# Fitting a nanobody to the toxin HicA

Target, HicA: MTPLDMTGVEKILVEMRSNPKGVSFVDLVKVCEEFFGPPRQKGSSHMVFRMPRPGDPRVNIQNGRGAKPHQVRQVLTAIDRLKGQGR

Starting binder, a nanobody: EVQLVESGGGLVKPGGSLRLSCAASGFTFSNSILFWFRQAPGKEREFVSAIFFGGLTLYADSVKGRFTISRDNAKNSLYLQMNSLRAEDTAVYYCVTRPFEGDEVYQYWGQGTLVTVSS

Here is the predicted structure of the unmutated complex.
């Protein structure tokens, strides 16, 4: 039984795909922490996440009122790449 | 020393079920990303399922609704319940971890357990 999992990160993922402009910085950070772990660098203006694939670009999220749509898409792409790490 | 030991593979008829287990040691199991990958003969390794830091799960489209990943942190064990098995599920199944340790980008693989789905 995982009702909490259904209401948290999964809902944010749906919003990221359907309305990237509406995704908050806090919500994007929650998704990043779920999939990529704690940030490697945490500054007053940004957070940097290590990607699980060697050579993938790091994701740098700027602290602001909302996430930029290109950052939302970058995170979604990185999550999809987790599925492709079969080697 | 990270160790991952898979078990539970075997021969099963189409439509049958198997439960794979992975016993883990040498890293902080409860705070790690855990994966199942598989490799069919002559094919590249492919993603099957993952369970992430907060407990969220992901599945390959080909196994959604049939396979269930789970973990038991008290036993340092990862599981894959496989139902409604098909011939295309025949593969060596691997337990994989990416432990969270400093700046290192490591991926540790078990030796695999063979699942054969055949009449």
């Amino acid at each position: 039984m995982t009702p909490l999992d259904m209401t948290g990160v999964e809902k944010i993922l749906v919003e990221m795909r359907s309305n990237p402009k509406g995704v908050s910085f806090v919500d994007l950070v929650k998704v990043c922490e779920e999939f990529f772990g704690p940030p490697r660098q945490k500054g007053s203006s940004h957070m940097v996440f290590r990607m699980p694939r060697p050579g993938d670009p790091r994701v740098n999220i700027q602290n602001g009122r909302g996430a930029k749509p290109h950052q939302v898409r970058q995170v979604l792409t990185a999550i999809d790449r987790l599925k492709g790490q079969g080697r | 020393e990270v160790q991952l030991v898979e078990s539970g593979g075997g021969l099963v008829k189409p439509g049958g079920s198997l439960r794979l287990s992975c016993a883990a040691s040498g890293f902080t199991f409860s705070n790690s990303i855990l994966f199942w990958f598989r490799q069919a003969p002559g094919k590249e390794r492919e993603f099957v399922s993952a369970i992430f830091f907060g407990g969220l799960t992901l599945y390959a489209d080909s196994v959604k609704g049939r396979f269930t990943i789970s973990r038991d942190n008290a036993k340092n064990s990862l599981y894959l319940q496989m139902n409604s098995l098909r011939a295309e599920d025949t593969a060596v199944y691997y337990c994989v971890t990416r432990p969270f340790e400093g700046d290192e980008v490591y991926q540790y693989w078990g030796q695999g357990t063979l699942v054969t789905v055949s009449s």

The site spans HicA's helical residues Glu34 and Phe35, the stretch from Gly37 to Arg40, a loop around Arg50, and the helix bearing Leu82. The binder meets it mainly through its CDR2 and CDR3 loops, with some framework contacts.

All structures and outcomes here come from computation, with nothing measured experimentally. Numbering runs sequentially along each chain rather than by an antibody scheme. Mutations are always in the binder, and each variant is compared with the parent sequence, the best design so far.

## The CDR3 loop

Q: Binder Arg98 lies against target Pro52 and hydrogen-bonds to its backbone and to Gln85. What does R98K do?

A: The prediction is essentially unchanged, and Arg98 stays. Lysine trades those contacts for target Leu82, suggesting that they are dispensable or compensated.

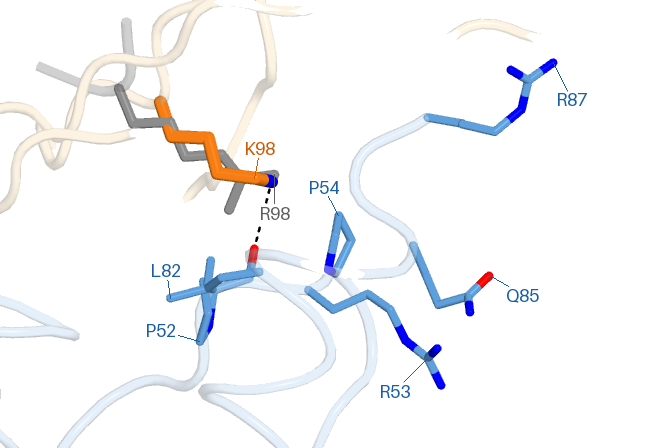
R98K near target Pro52, Leu82 and Gln85, with the old side chain gray, the new one orange and target residues blue. Each close-up shows one of several predicted models, with close polar atoms joined by dashes; a bond that most other predictions lack is treated as absent in the text.

Q: Binder Phe100 rests on target Gly37 and Pro38. What happens when F100Y adds a hydroxyl?

A: It brings a predicted gain, and F100Y enters the parent sequence. Tyrosine keeps both contacts, reaches target Arg40 and hydrogen-bonds to Pro38's backbone, while its own backbone bonds to Arg40 and Arg50. The added polar contacts probably anchor the ring.

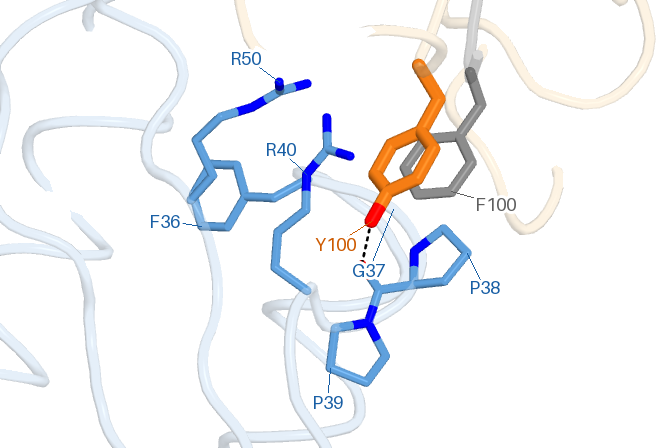
F100Y beside target Gly37, Pro38 and Arg40.

## CDR2 and the helical face

Q: Binder Leu56 contacts target Glu10, Glu34 and Phe35, with a backbone hydrogen bond to Glu34. How does the shorter L56V fare?

A: The result is a predicted loss. Valine keeps the bond but exchanges target Glu10 for Val9. Leucine's longer reach may fill this patch better.

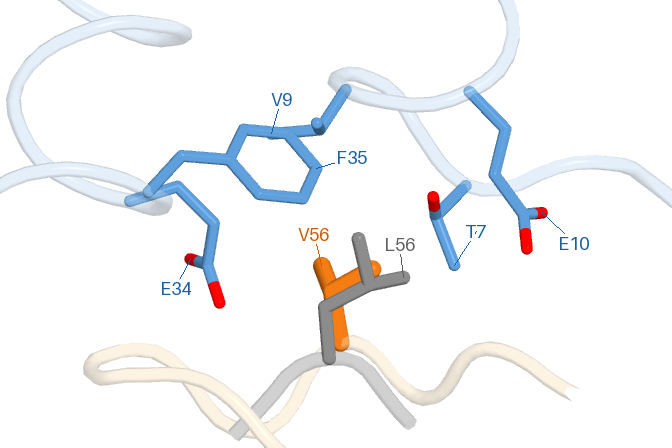
L56V among target Val9, Glu10, Glu34 and Phe35.

Q: Binder Phe53 covers target Glu34 through Gly37 and bonds to Glu34, backbone to backbone. What follows from F53R?

A: A large predicted loss follows. The variant cannot be placed reliably on HicA, so contacts offer no explanation.

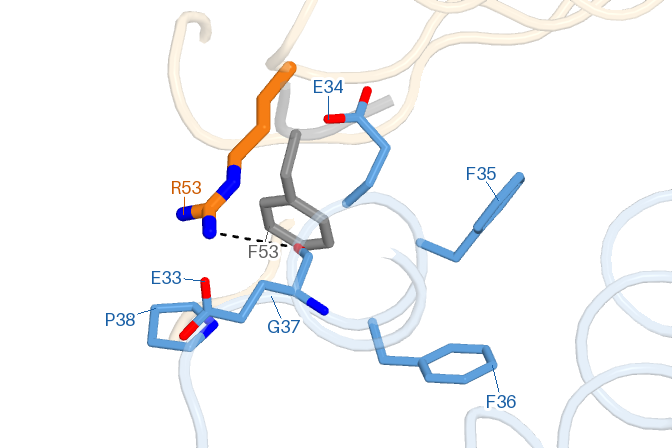
F53R with target residues Glu33 through Pro38.

Q: F53L keeps a hydrophobic side chain over that same Glu34 to Gly37 stretch. How does it compare?

A: This too is a large predicted loss. Leucine only grazes target Glu34, and binder Gly55 and Tyr100 each lose a hydrogen bond. The broad, flat ring seems to matter beyond hydrophobicity alone.

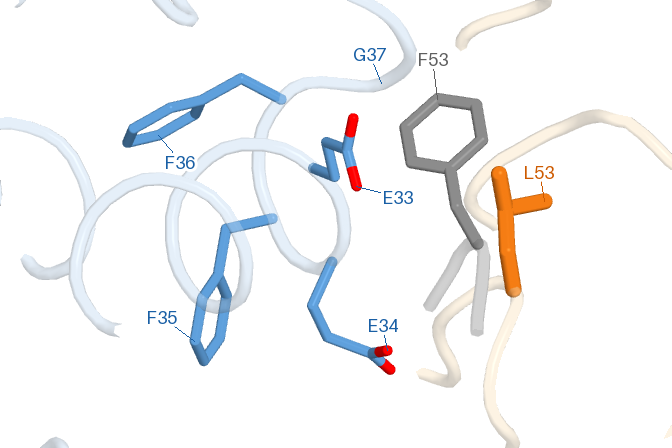
F53L with target residues Glu33 through Gly37.

Q: Binder Gly55 hydrogen-bonds through its backbone to target Glu34. What if G55Y gives it a side chain?

A: The predicted loss is large, and no dependable binding arrangement emerges. Glycine may permit a loop shape that tyrosine resists.

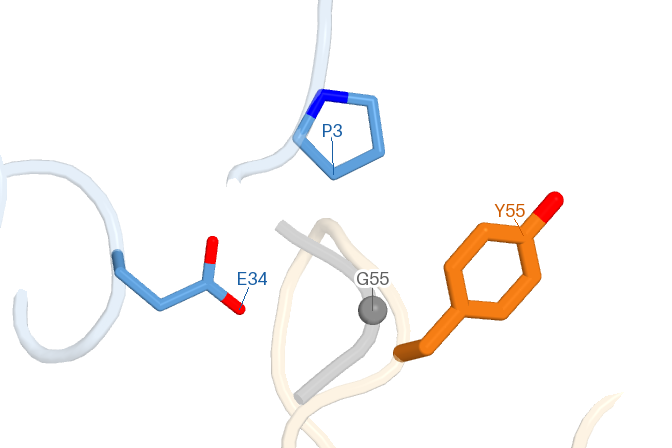
G55Y near target Pro3 and Glu34.

Q: What does the small, polar L56S do where Leu56 meets target Glu10, Glu34 and Phe35?

A: It gives a predicted loss. Serine adds a hydrogen bond to Glu34 but leaves Glu10 and Phe35, and the bond apparently cannot repay the missing packing.

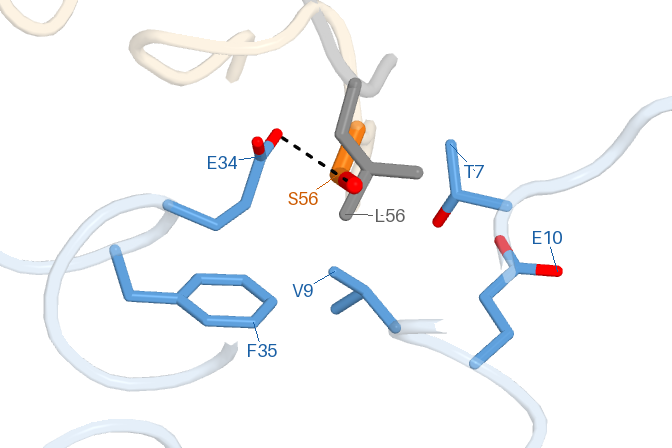
L56S beside target Glu10, Glu34 and Phe35.

Q: L56H offers those same partners of Leu56 a polar ring. What is the effect?

A: The variant suffers a large predicted loss. Histidine retains the partners, adds target Met6 and hydrogen-bonds to Glu10, so its contacts do not explain the result. Burying a polar ring may be costly.

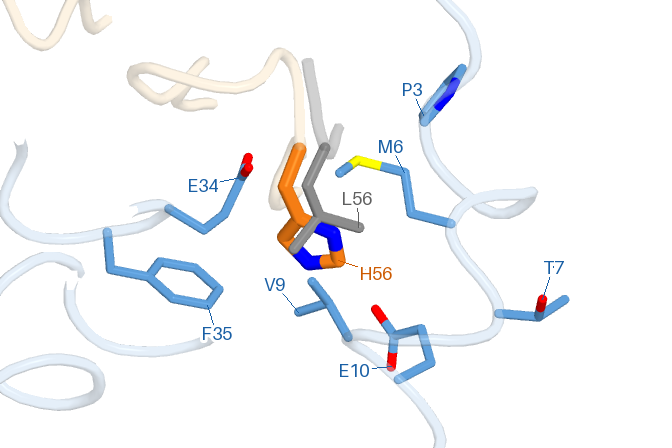
L56H among target Met6, Glu10, Glu34 and Phe35.

Q: G55R introduces a positive charge where Gly55's backbone bonds to the acidic target Glu34. How does that play out?

A: It produces a large predicted loss. Arginine hardly reaches Glu34, the backbone bond disappears, and binder Phe53 stops packing against Glu34. Loop geometry probably outweighs charge pairing here.

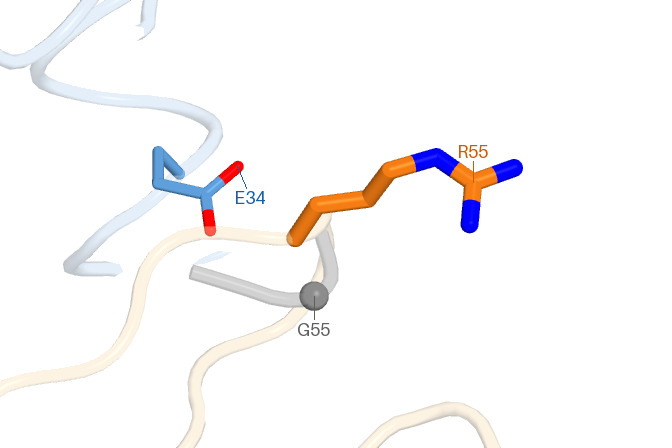
G55R next to target Glu34.

Q: Binder Leu58 only brushes target Phe35 and Lys83. What comes of L58M?

A: A predicted gain carries L58M into the parent sequence alongside F100Y. Methionine settles against target Phe35, and binder Leu56 picks up target Thr7. The flexible, unbranched chain likely reaches the aromatic ring more easily.

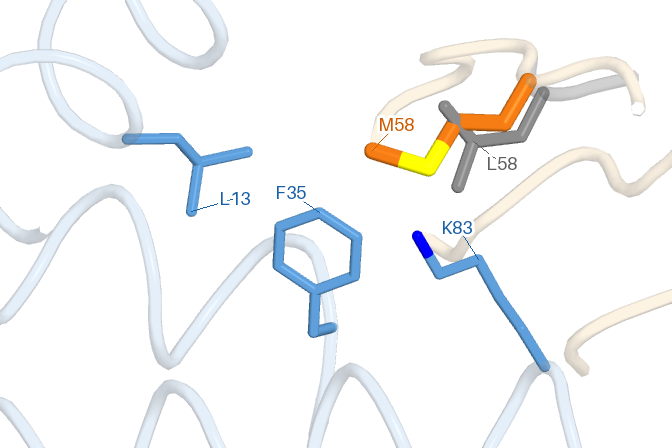
L58M near target Leu13, Phe35 and Lys83.

## Across the CDR loops

Q: In CDR1, binder Ile33 leans on target Leu82. What does the bulkier I33W change?

A: The outcome is a predicted loss. Tryptophan hydrogen-bonds to target Phe35's backbone and contacts Phe36, Met51 and Pro52, but the binder shifts position. Making room for the ring may compromise the overall fit.

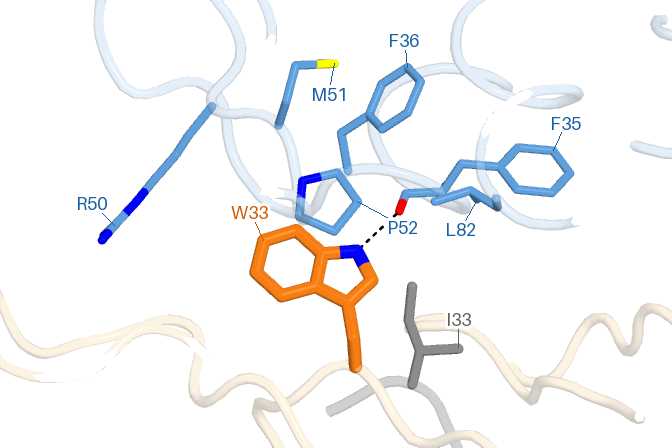
I33W among target Phe35, Phe36, Met51, Pro52 and Leu82.

Q: Binder Tyr100 lies along target Gly37, Pro38 and Arg40, bonding to Pro38's backbone. How does Y100W compare?

A: The prediction holds about level, so Tyr100 stays. Tryptophan preserves these contacts and adds backbone bonds to target Arg40 and Arg50. Either hydrogen-bond-donating ring appears to serve.

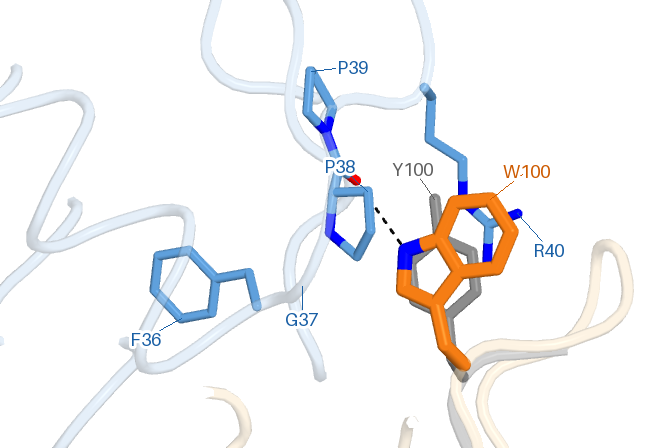
Y100W beside target Gly37, Pro38 and Arg40.

Q: Binder Thr57 has no consistent contact with HicA. What does T57L do?

A: It is roughly neutral in the prediction and is not kept. Leucine just skims target Met6, probably too lightly to matter.

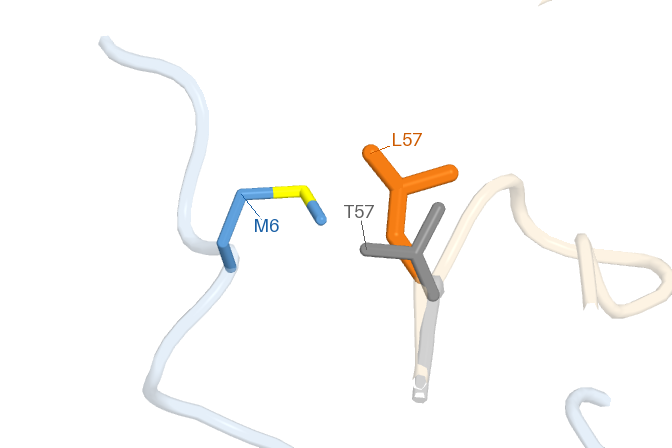
T57L near target Met6.

Q: What happens when F53K replaces the ring covering target Glu34 through Gly37 with a flexible, positive chain?

A: There is a large predicted loss. Lysine makes only glancing contact with Glu34, the binder moves, and its Gly55 loses the bond to Glu34. Along with the arginine and leucine variants, this suggests that the ring seats CDR2.

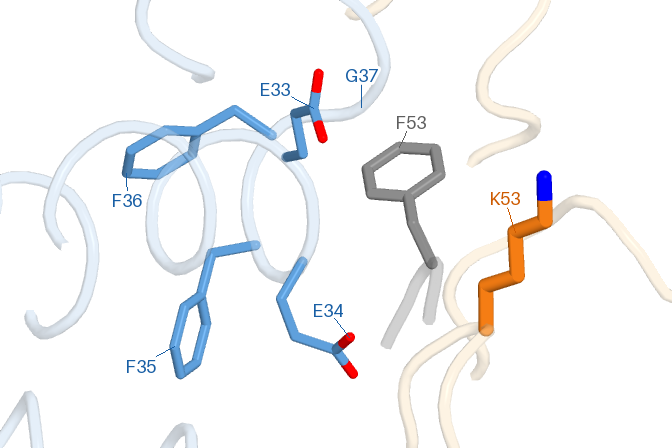
F53K with target residues Glu33 through Gly37.

Q: Binder Tyr100 contacts target Gly37, Pro38 and Arg40. With Met58 now present, what does the reversal Y100F do?

A: Reverting causes a predicted loss. Phenylalanine keeps Gly37 and Pro38 but gives up Arg40 and the bond to Pro38's backbone, supporting a role for the donor that tyrosine and tryptophan each carry.

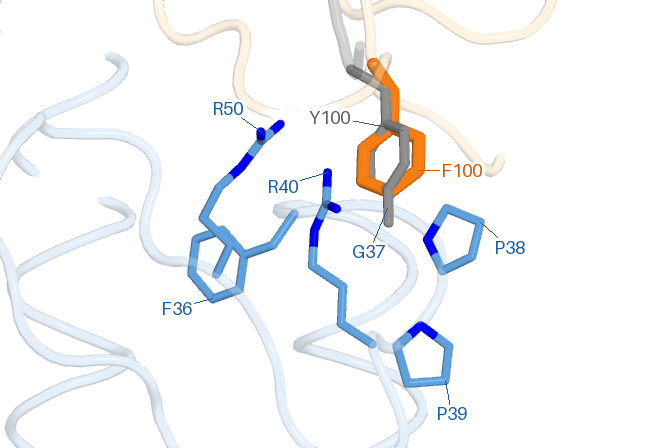
Y100F beside target Gly37, Pro38 and Arg40.

## CDR2 around target Glu34

Q: Binder Leu56 now touches target Thr7, Val9, Glu10, Glu34 and Phe35. How does L56V fare in this parent sequence?

A: Again it yields a predicted loss. Valine retains only Val9 and Glu34, including the backbone bond. Taken with serine and histidine, this points to a need for both reach and nonpolar character.

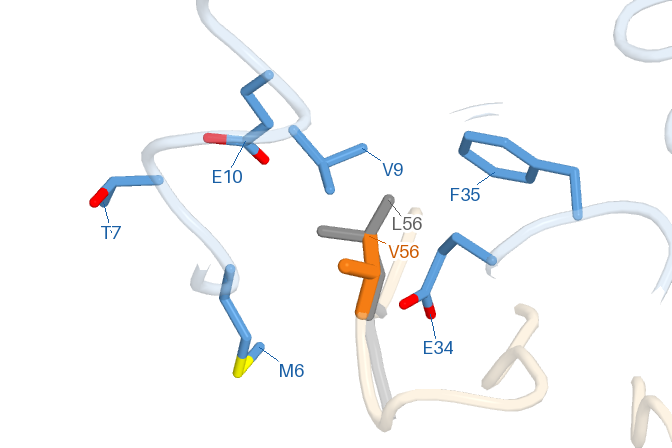
L56V among target Thr7, Val9, Glu10, Glu34 and Phe35.

Q: Binder Phe52 sits against target Glu34 and Phe35. What results from the smaller, more polar ring of F52H?

A: A large predicted loss results, with no trustworthy placement of the binder. Weaker hydrophobic packing is a possible cause, though there are no reliable contacts to confirm it.

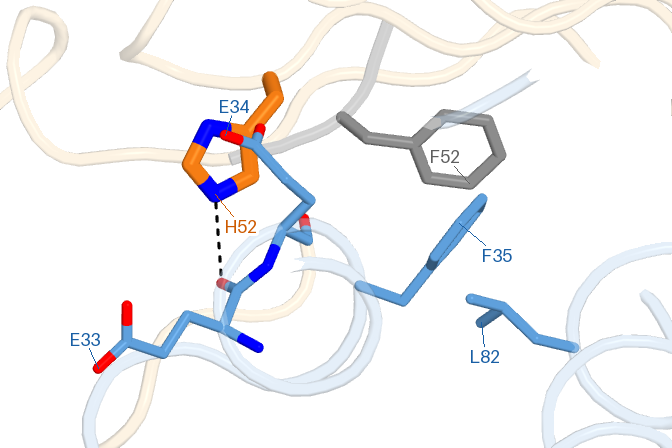
F52H near target Glu34, Phe35 and Leu82.

Q: How does G55H affect the position where glycine's backbone bonds to target Glu34?

A: It leads to a large predicted loss. The bond survives, so contacts do not account for it. As with tyrosine and arginine, the loop may accommodate a bulky side chain poorly.

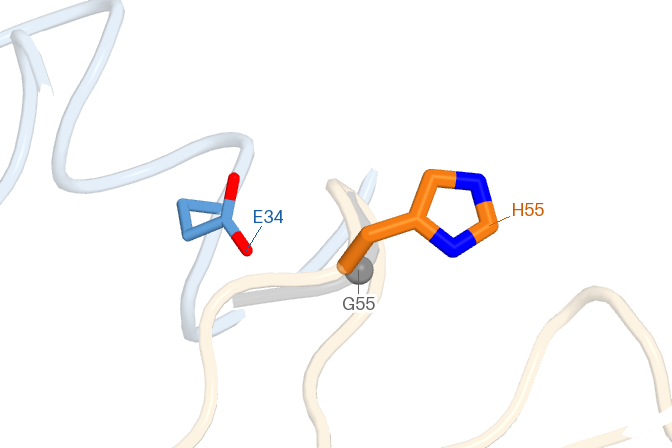
G55H next to target Glu34.

## The whole interface

The best design is F100Y+L58M, a large predicted gain over the start, with an interface modelled at moderate confidence.

Final sequence: EVQLVESGGGLVKPGGSLRLSCAASGFTFSNSILFWFRQAPGKEREFVSAIFFGGLTMYADSVKGRFTISRDNAKNSLYLQMNSLRAEDTAVYYCVTRPYEGDEVYQYWGQGTLVTVSS

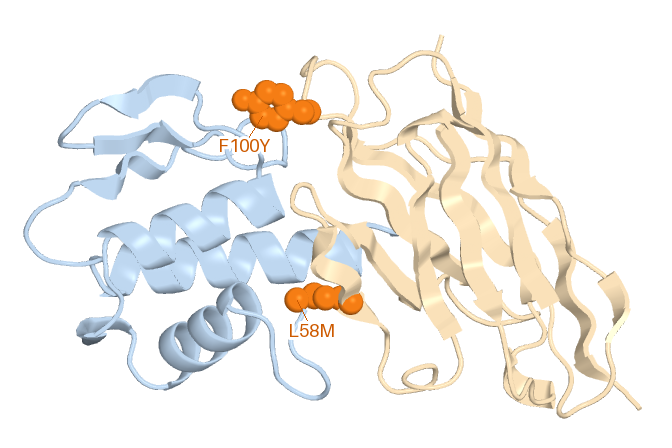
The final complex, with HicA pale blue, the binder pale orange and the side chains of F100Y+L58M as orange spheres.

The predictions favor a CDR2 that grips target Glu34 with backbone hydrogen bonds and surrounds target Phe35 with nonpolar side chains. In the binder, that means phenylalanine at 52 and 53, glycine at 55, leucine at 56 and flexible methionine at 58. In CDR3, they favor an aromatic donor at 100, tyrosine or tryptophan, that can bond to target Pro38's backbone. Binder positions 57 and 98 each tolerate the one substitution tried.

The predictions argue against bulk at 55, tryptophan at 33, histidine at 52, shorter or polar residues at 56, and giving up the ring at 53, even for a positive charge near target Glu34. Extra hydrogen bonds appear to help only when the existing hydrophobic fit is preserved.